Client: The target is a C-type lectin domain of mouse macrophage mannose receptor 1.

Target sequence: KTSMCFKLYAKGKHEKKTWFESRDFCKAIGGELASIKSKDEQQVIWRLITSSGSYHELFWLGLTYGSPSEGFTWSDGSPVSYENWAYGEPNNYQNVEYCGELKGDPGMSWNDINCEHLNNWICQ

Starting minibinder: MSPNAAPIRQKDGAVFELPNGASGERYTRARLVVFFELDDEALFIFEDEDGDSWLAVFDLNDLSPEERAVVEALRRAAERNPDVRIVRQ

A model of the two together, with the target as the first chain:
């Protein structure tokens, strides 16, 4: 496994961003919204969340809806193979929940929500 | 985006410059706050001046010469600075 760098942005209400703003922020600093491609990567991000005191916060990941045949994909262009969706997710039944967020709790589960919600985010 | 396109650079004690941007032309100044020493990995957590947290992960079995120098500088900074929390497995 090569070196990796993650940047956690836990912000006050007025500094939170939509998924698109978060993606553009990460790209502007030379990165991408974070992907979680294995349980080991999940554990690493969990250590970052706990060490930063960001328990119970929600964070945008690079999860976005690709197409009906693909479902969710990572915004870095890679396929989603490791999955940690919360029970019953993703539930994009009405085509309004196209983006994925991480729950910063021990389960580290994912949830799909409207991309326009304001959230914290993680770059890599 | 590949991490470590530009190296992490020590400035003073536990303060480092972390590369920001694809070409590494921008740097963010941050203080090393936690070092996780694991069997096959070293994890370094920093806080920058805006209060944002950064994590650098190194696979100790696959370090380039430049990465090895960085890891040694970070490890040494953690050991020399009592404010850095070291977690050993």
């Amino acid at each position: 496994k090569t070196s990796m760098c993650f940047k956690l942005y836990a912000k006050g209400k007025h500094e939170k961003k939509t998924w698109f703003e978060s993606r553009d922020f990460c790209k502007a600093i030379g990165g991408e919204l974070a992907s979680i491609k294995s349980k080991d990567e999940q554990q690493v991000i969990w250590r970052l969340i706990t060490s930063s005191g960001s328990y119970h916060e929600l964070f945008w990941l690079g999860l976005t809806y690709g197409s009906p045949s693909e479902g969710f994909t990572w915004s870095d262009g890679s396929p989603v193979s490791y999955e940690n969706w919360a029970y019953g997710e993703p539930n994009n039944y009405q085509n309004v929940e196209y983006c994925g967020e991480l729950k910063g709790d021990p389960g580290m589960s994912w949830n799909d929500i409207n991309c326009e919600h304001l959230n914290n985010w993680i770059c890599q | 985006m590949s991490p470590n396109a530009a190296p992490i650079r020590q400035k003073d004690g536990a303060v480092f410059e972390l590369p920001n941007g694809a070409s590494g032309e921008r740097y963010t100044r941050a203080r090393l706050v936690v070092f996780f020493e694991l069997d096959d990995e070293a994890l370094f957590i920093f806080e920058d001046e805006d209060g944002d947290s950064w994590l650098a992960v190194f696979d100790l079995n696959d370090l380039s010469p430049e990465e090895r120098a960085v890891v040694e500088a970070l490890r040494r900074a953690a050991e020399r600075n009592p404010d850095v929390r070291i977690v050993r497995q």

Consultant: All structures and binding outcomes here come from computation rather than measurement.

Client: What happens with tryptophan in place of the binder's Leu38 and isoleucine in place of its Asp52?

Consultant: That variant is predicted to bind more weakly. Trp38, in a loop, makes fuller contact with target Arg47, and Ile52, on strand 5, still rests against target Tyr9, but the salt bridge to target Lys11 disappears. Losing that charge pair may be the cost, though the swaps aren't separated.

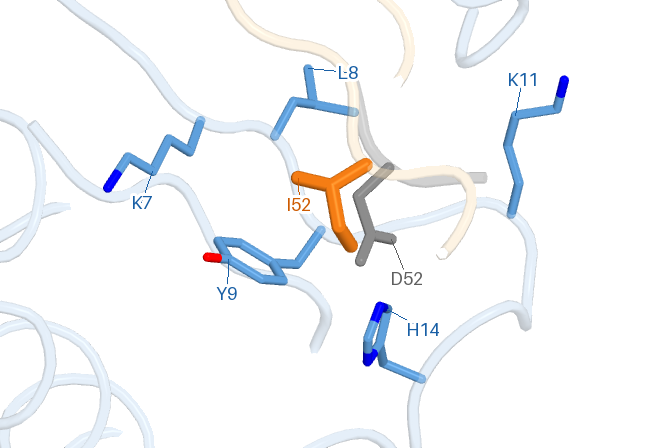
Isoleucine in place of Asp52 near target Tyr9 and Lys11, with the old side chain gray, the new one orange and target residues blue. Each close-up shows one of several predicted models, with close polar atoms joined by dashes; the text follows the consensus of the predictions, so the two can differ.

Client: How about leucine in place of Asn4, tyrosine in place of Ile45 and proline in place of Leu55?

Consultant: The calculation strongly disfavors it and finds no reliable bound arrangement. Ile45 normally lies against target Leu48 and Ser51, while Leu55 forms a backbone hydrogen bond with target Phe6. Proline lacks an amide hydrogen and could disrupt that strand pairing, though tyrosine might also crowd the target helix.

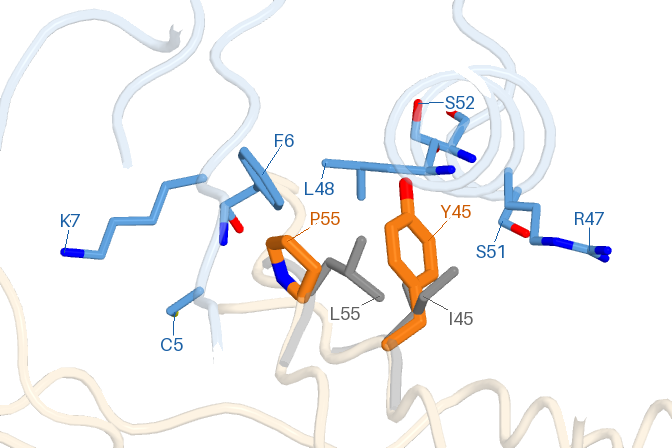
Proline in place of Leu55 and tyrosine in place of Ile45, overlaid on the earlier pose near target Phe6, Leu48 and Ser51.

Client: And leucine in place of Ala56?

Consultant: It is predicted to bind more tightly and becomes the working design. Alanine on strand 5 only grazes target Met4, whereas leucine reaches target Cys5, and the binder's Val57 now settles against Met4. The larger nonpolar side chain probably fills space beside the paired strands.

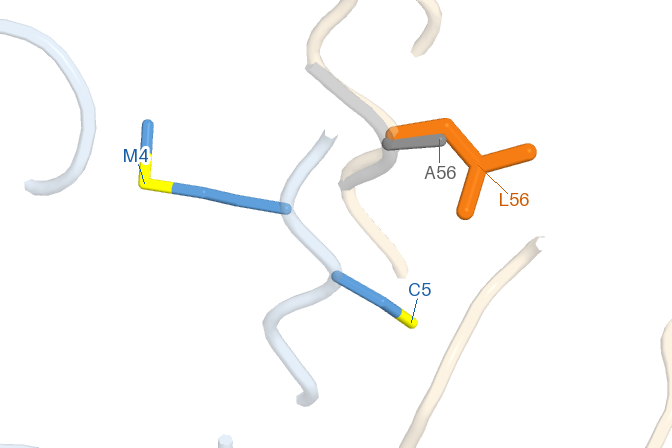
Leucine in place of Ala56, beside target Met4 and Cys5.

Client: What does serine in place of Phe36 do?

Consultant: Predicted binding is much weaker. The ring on strand 3 lies against target Arg47, and serine trades that contact for a hydrogen bond to the same residue. Arginine offers a broad surface as well as a charge, and covering it seems to be worth more here.

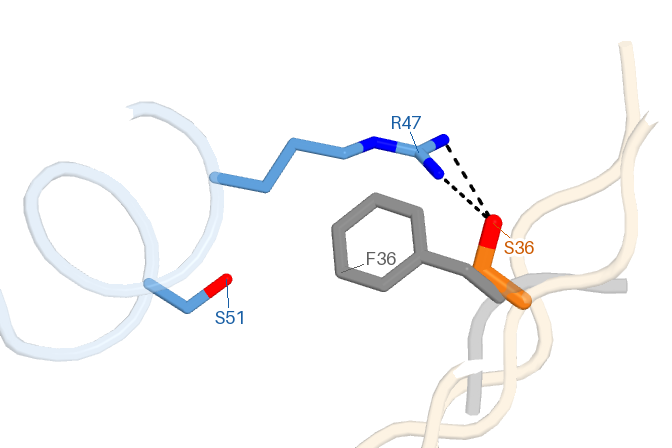
Serine in place of Phe36, near target Arg47 and Ser51.

Client: What about phenylalanine in place of Gly21, with isoleucine in place of Leu56?

Consultant: The pair is disfavored. In its loop, Phe21 spreads over target Lys7, Ile29, Gln124 and their neighbors, where glycine makes little contact. However, Ile56 only brushes target Cys5, and the binder's Leu55 loses its packing against target Phe6. The added surface may come at the expense of the strand's fit.

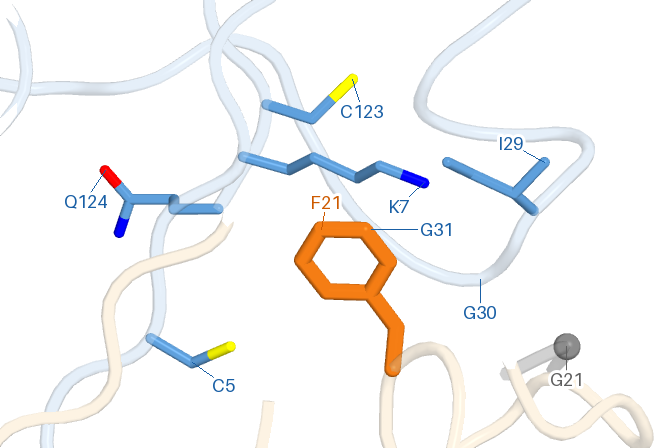
Phenylalanine in place of Gly21 near target Lys7, Ile29 and Gln124, with the old binder overlaid on the new pose.

Client: And arginine in place of Leu43?

Consultant: It is heavily disfavored, with no dependable model of the complex. Leu43 on strand 4 sits against target Val44 and Arg47. Arginine would presumably put a charge on a nonpolar patch, right beside another positive charge.

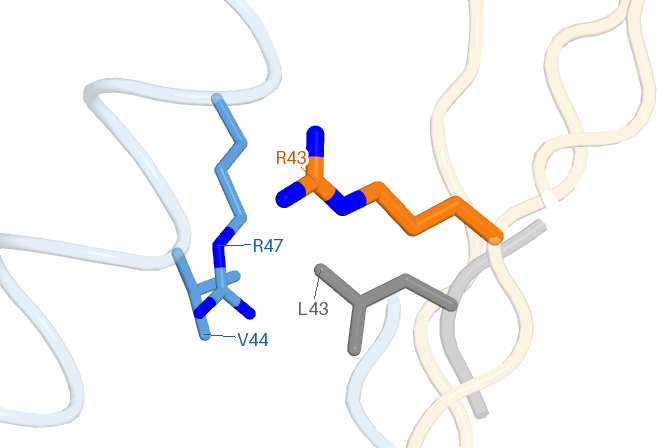
Arginine in place of Leu43, near target Val44 and Arg47.

Client: How does lysine in place of Pro3 fare?

Consultant: Predicted binding is about the same, so proline stays. This loop position exchanges contact with target Ser3 for contact with target Thr2, apparently an even trade.

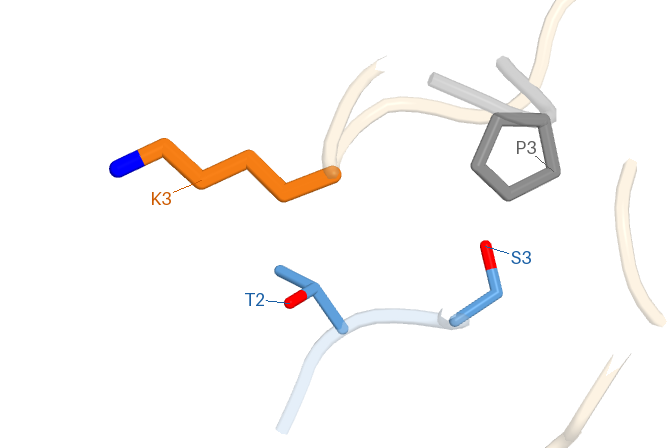
Lysine in place of Pro3 near target Thr2 and Ser3, with the old binder overlaid on the new pose.

Client: What of phenylalanine in place of Leu43, asparagine in place of Asp50 and methionine in place of Leu55?

Consultant: This variant is predicted to bind far more weakly. Phe43 keeps contact with target Val44 but loses target Arg47. Met55 retains leucine's partners, and position 50 has no lasting contact either way. A poorly fitting ring at 43 is plausible, though unproven.

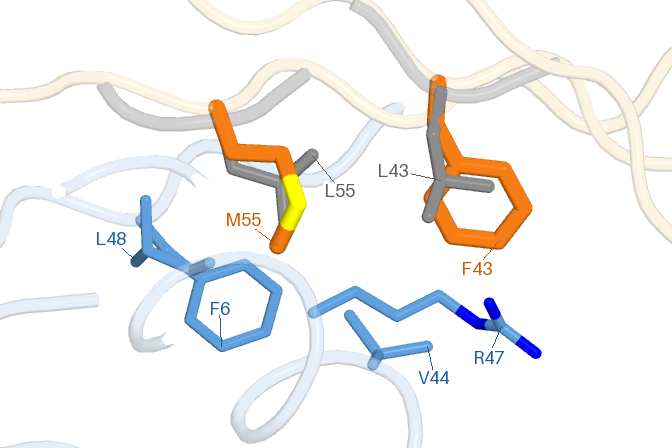
Methionine in place of Leu55 and phenylalanine in place of Leu43, near target Phe6, Val44, Arg47 and Leu48.

Client: And threonine in place of Arg31?

Consultant: The prediction is essentially unchanged, and the swap isn't kept. Neither side chain at this strand 3 position steadily engages the target, which probably explains the indifference.

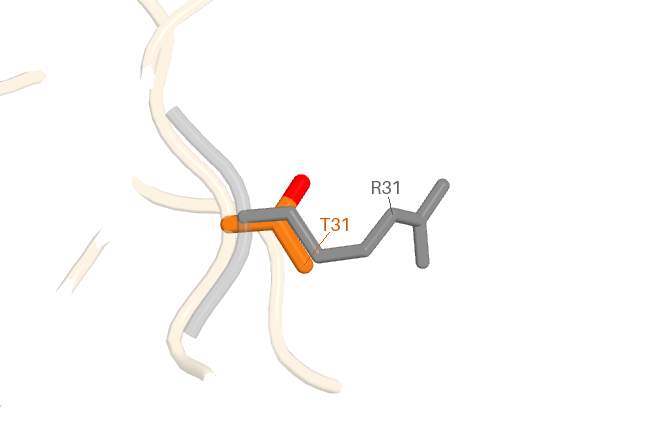
Threonine in place of Arg31, with no target residue near enough to draw.

Client: What about phenylalanine in place of Leu43, valine in place of Leu55 and valine in place of Asp62?

Consultant: The calculation strongly disfavors them. Val55 keeps the backbone bond but no longer reaches target Val44, and Val62 loses a faint contact with target Lys1. Phe43 retains both of leucine's partners, so its contacts explain little. Still, both variants carrying it fare badly, suggesting that its shape is unsuitable.

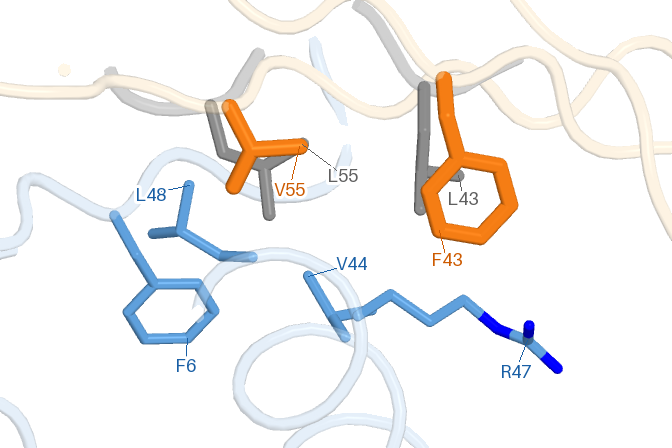
Valine in place of Leu55 and phenylalanine in place of Leu43, near target Phe6, Val44, Arg47 and Leu48.

Client: How about methionine in place of Pro3, alanine in place of Leu55 and isoleucine in place of Leu56?

Consultant: The variant is predicted to bind more tightly, and all three swaps enter the working design. Met3 shifts from target Ser3 to Cys5, which the binder's Ile56 and now Trp54 also touch. Ala55 gives up packing against target Phe6 and Val44 but keeps the backbone bond and contact with target Leu48. The nonpolar cluster around Cys5 may outweigh those losses, though no single swap can take the credit.

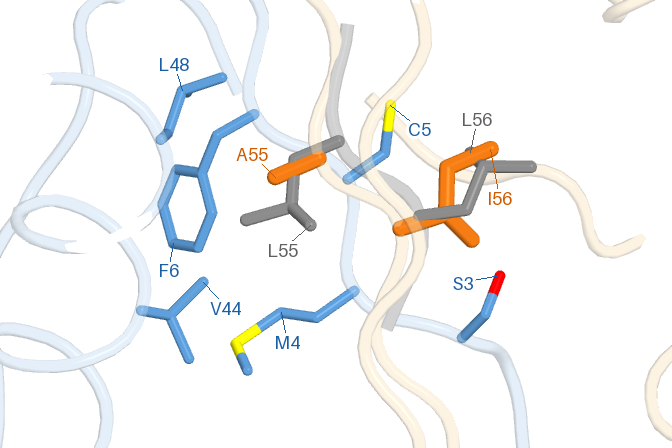
Alanine in place of Leu55 and isoleucine in place of Leu56, near target Cys5, Phe6, Val44 and Leu48.

Client: And aspartate in place of Gly21, glutamate in place of Val34 and methionine in place of Ala55?

Consultant: Binding is predicted to weaken. Met55 restores packing against target Phe6 and Val44, and Glu34 on strand 3 gains a hydrogen bond to target Ser51, while Asp21 only skims target Ile29. The binder's Trp54, however, loses target Cys5. That loss, or the cost of drawing new charges away from water, could be responsible.

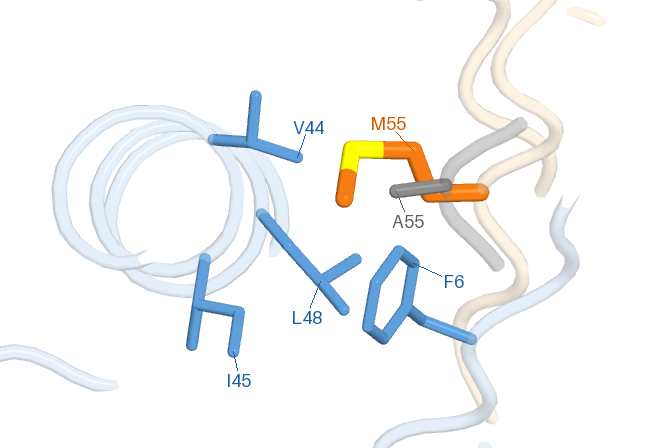
Methionine in place of Ala55, near target Phe6, Val44 and Leu48.

Client: What comes of proline in place of Ala22, valine in place of Phe35 and glutamate in place of Leu38?

Consultant: They come out about level in the calculation and aren't adopted. Pro22, like alanine, grazes target Ala28 through Gly30, and position 35 stays out of contact. Glu38 gains a salt bridge to target Arg47, but a charge pair open to water may add little.

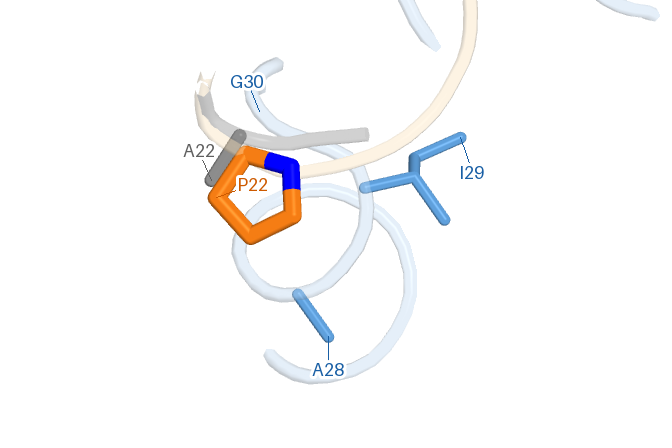
Proline in place of Ala22, near target Ala28, Ile29 and Gly30.

Client: And arginine in place of the binder's Lys11, aspartate in place of Gly21 and proline in place of Ala22?

Consultant: Predicted binding hardly moves, so the working design stands. Pro22 rests more fully on target Gly30, while Asp21 loses glycine's light contacts, and position 11 on strand 1 remains uninvolved. The small loop changes may cancel.

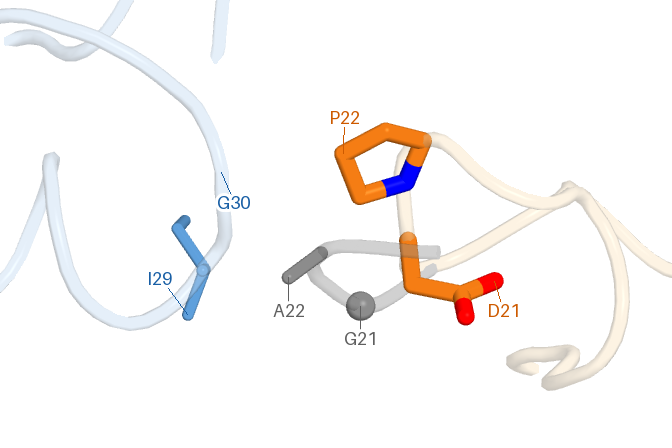
Proline in place of Ala22 and aspartate in place of Gly21 near target Ile29 and Gly30, with the old binder overlaid on the new pose.

Client: What about leucine in place of Met1, tyrosine in place of Ser2 and asparagine in place of Ile45?

Consultant: That combination is predicted to bind much more weakly. Leu1 loses target Lys7 but adds a backbone bond to target Cys5, and Tyr2 meets target Lys1. Asn45 stays against target Leu48 and Ser51, adding hydrogen bonds to Ser51 and the backbone of target Arg47. These may not repay burying a polar amide beside Leu48, though the terminal swaps could contribute.

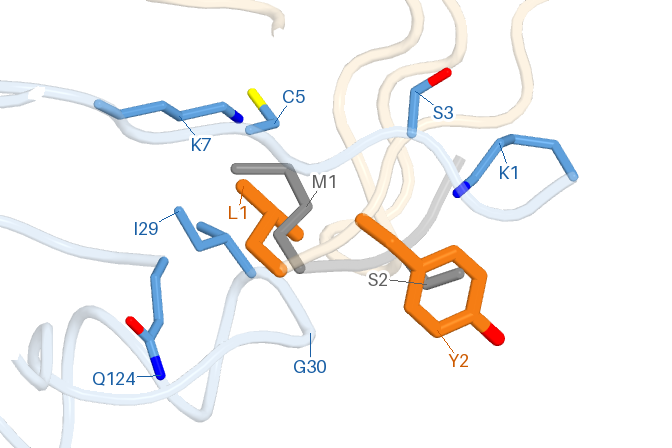
Leucine in place of Met1 and tyrosine in place of Ser2, near target Lys1, Cys5, Lys7 and Gln124.

Client: How about alanine in place of Phe58 and aspartate in place of Glu67?

Consultant: The calculation shows no clear preference, and neither is kept. Ala58 retains only a trace of the ring's contact with target Ser3, and Asp67, in the helix, loses glancing contacts with the target's first residues. This edge of the interface appears to contribute little.

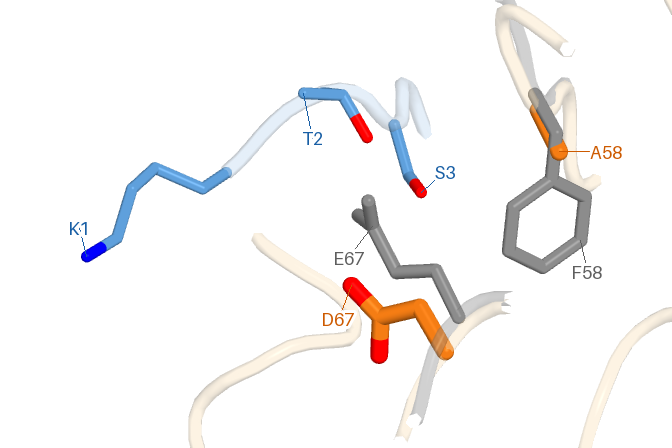
Aspartate in place of Glu67 and alanine in place of Phe58, near target Lys1, Thr2 and Ser3.

Client: And glycine in place of Pro7 with proline in place of Ala22?

Consultant: The pair is favored by the calculation and joins the working design. Pro22 nestles against target Ile29, which alanine only brushes. Gly7, like proline, has no steady contact, yet target Lys7 gains a salt bridge with the binder's Asp48 and contact with its Asp52. Since Pro22 also appears in two neutral variants, a more flexible loop at 7 may help the binder settle, but neither swap is isolated.

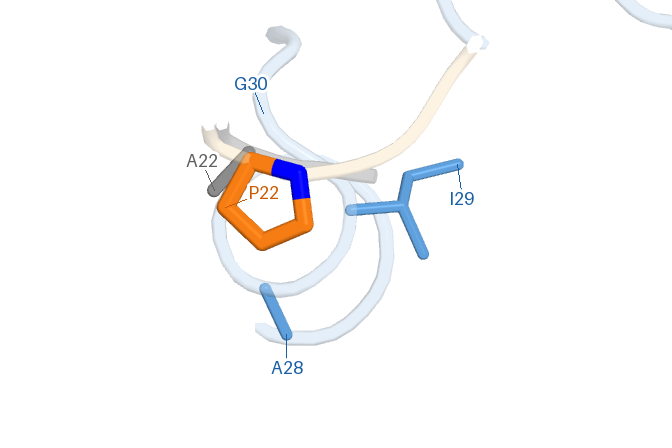
Proline in place of Ala22, beside target Ala28, Ile29 and Gly30.

Client: Which design comes out best overall?

Consultant: That one, which is predicted to bind far more tightly than the start. It carries Met3, Gly7, Pro22, Ala55 and Ile56, and its interface is modelled with confidence.

Final sequence: MSMNAAGIRQKDGAVFELPNGPSGERYTRARLVVFFELDDEALFIFEDEDGDSWAIVFDLNDLSPEERAVVEALRRAAERNPDVRIVRQ

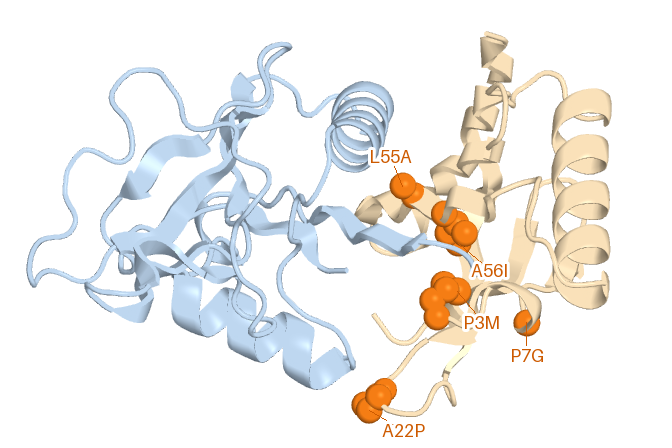
The final complex, with the target pale blue, the binder pale orange and side chains that differ from the start as orange spheres.

Client: So what does this target want from a binder?

Consultant: The predictions favor a strand whose backbone, at binder positions 53, 55 and 57, pairs with target Leu8, Phe6 and Met4. Alanine suffices at 55 in the final setting, while leucine beats alanine at 56, where the final isoleucine joins Met3 and Trp54 around target Cys5. Against the target helix, they favor aromatic Phe36 and aliphatic Leu43 on Arg47, and nonpolar Ile45 on Leu48 and Ser51. The favored design also pairs its Asp48 and Asp52 with target Lys7 and Lys11.

They argue most directly against serine at 36 and arginine at 43. Combined swaps also cast doubt on phenylalanine at 21 or 43, tyrosine or asparagine at 45, isoleucine at 52 and proline at 55. Across these variants, the predictions favor keeping well-fitted nonpolar contacts over trading them for extra hydrogen bonds.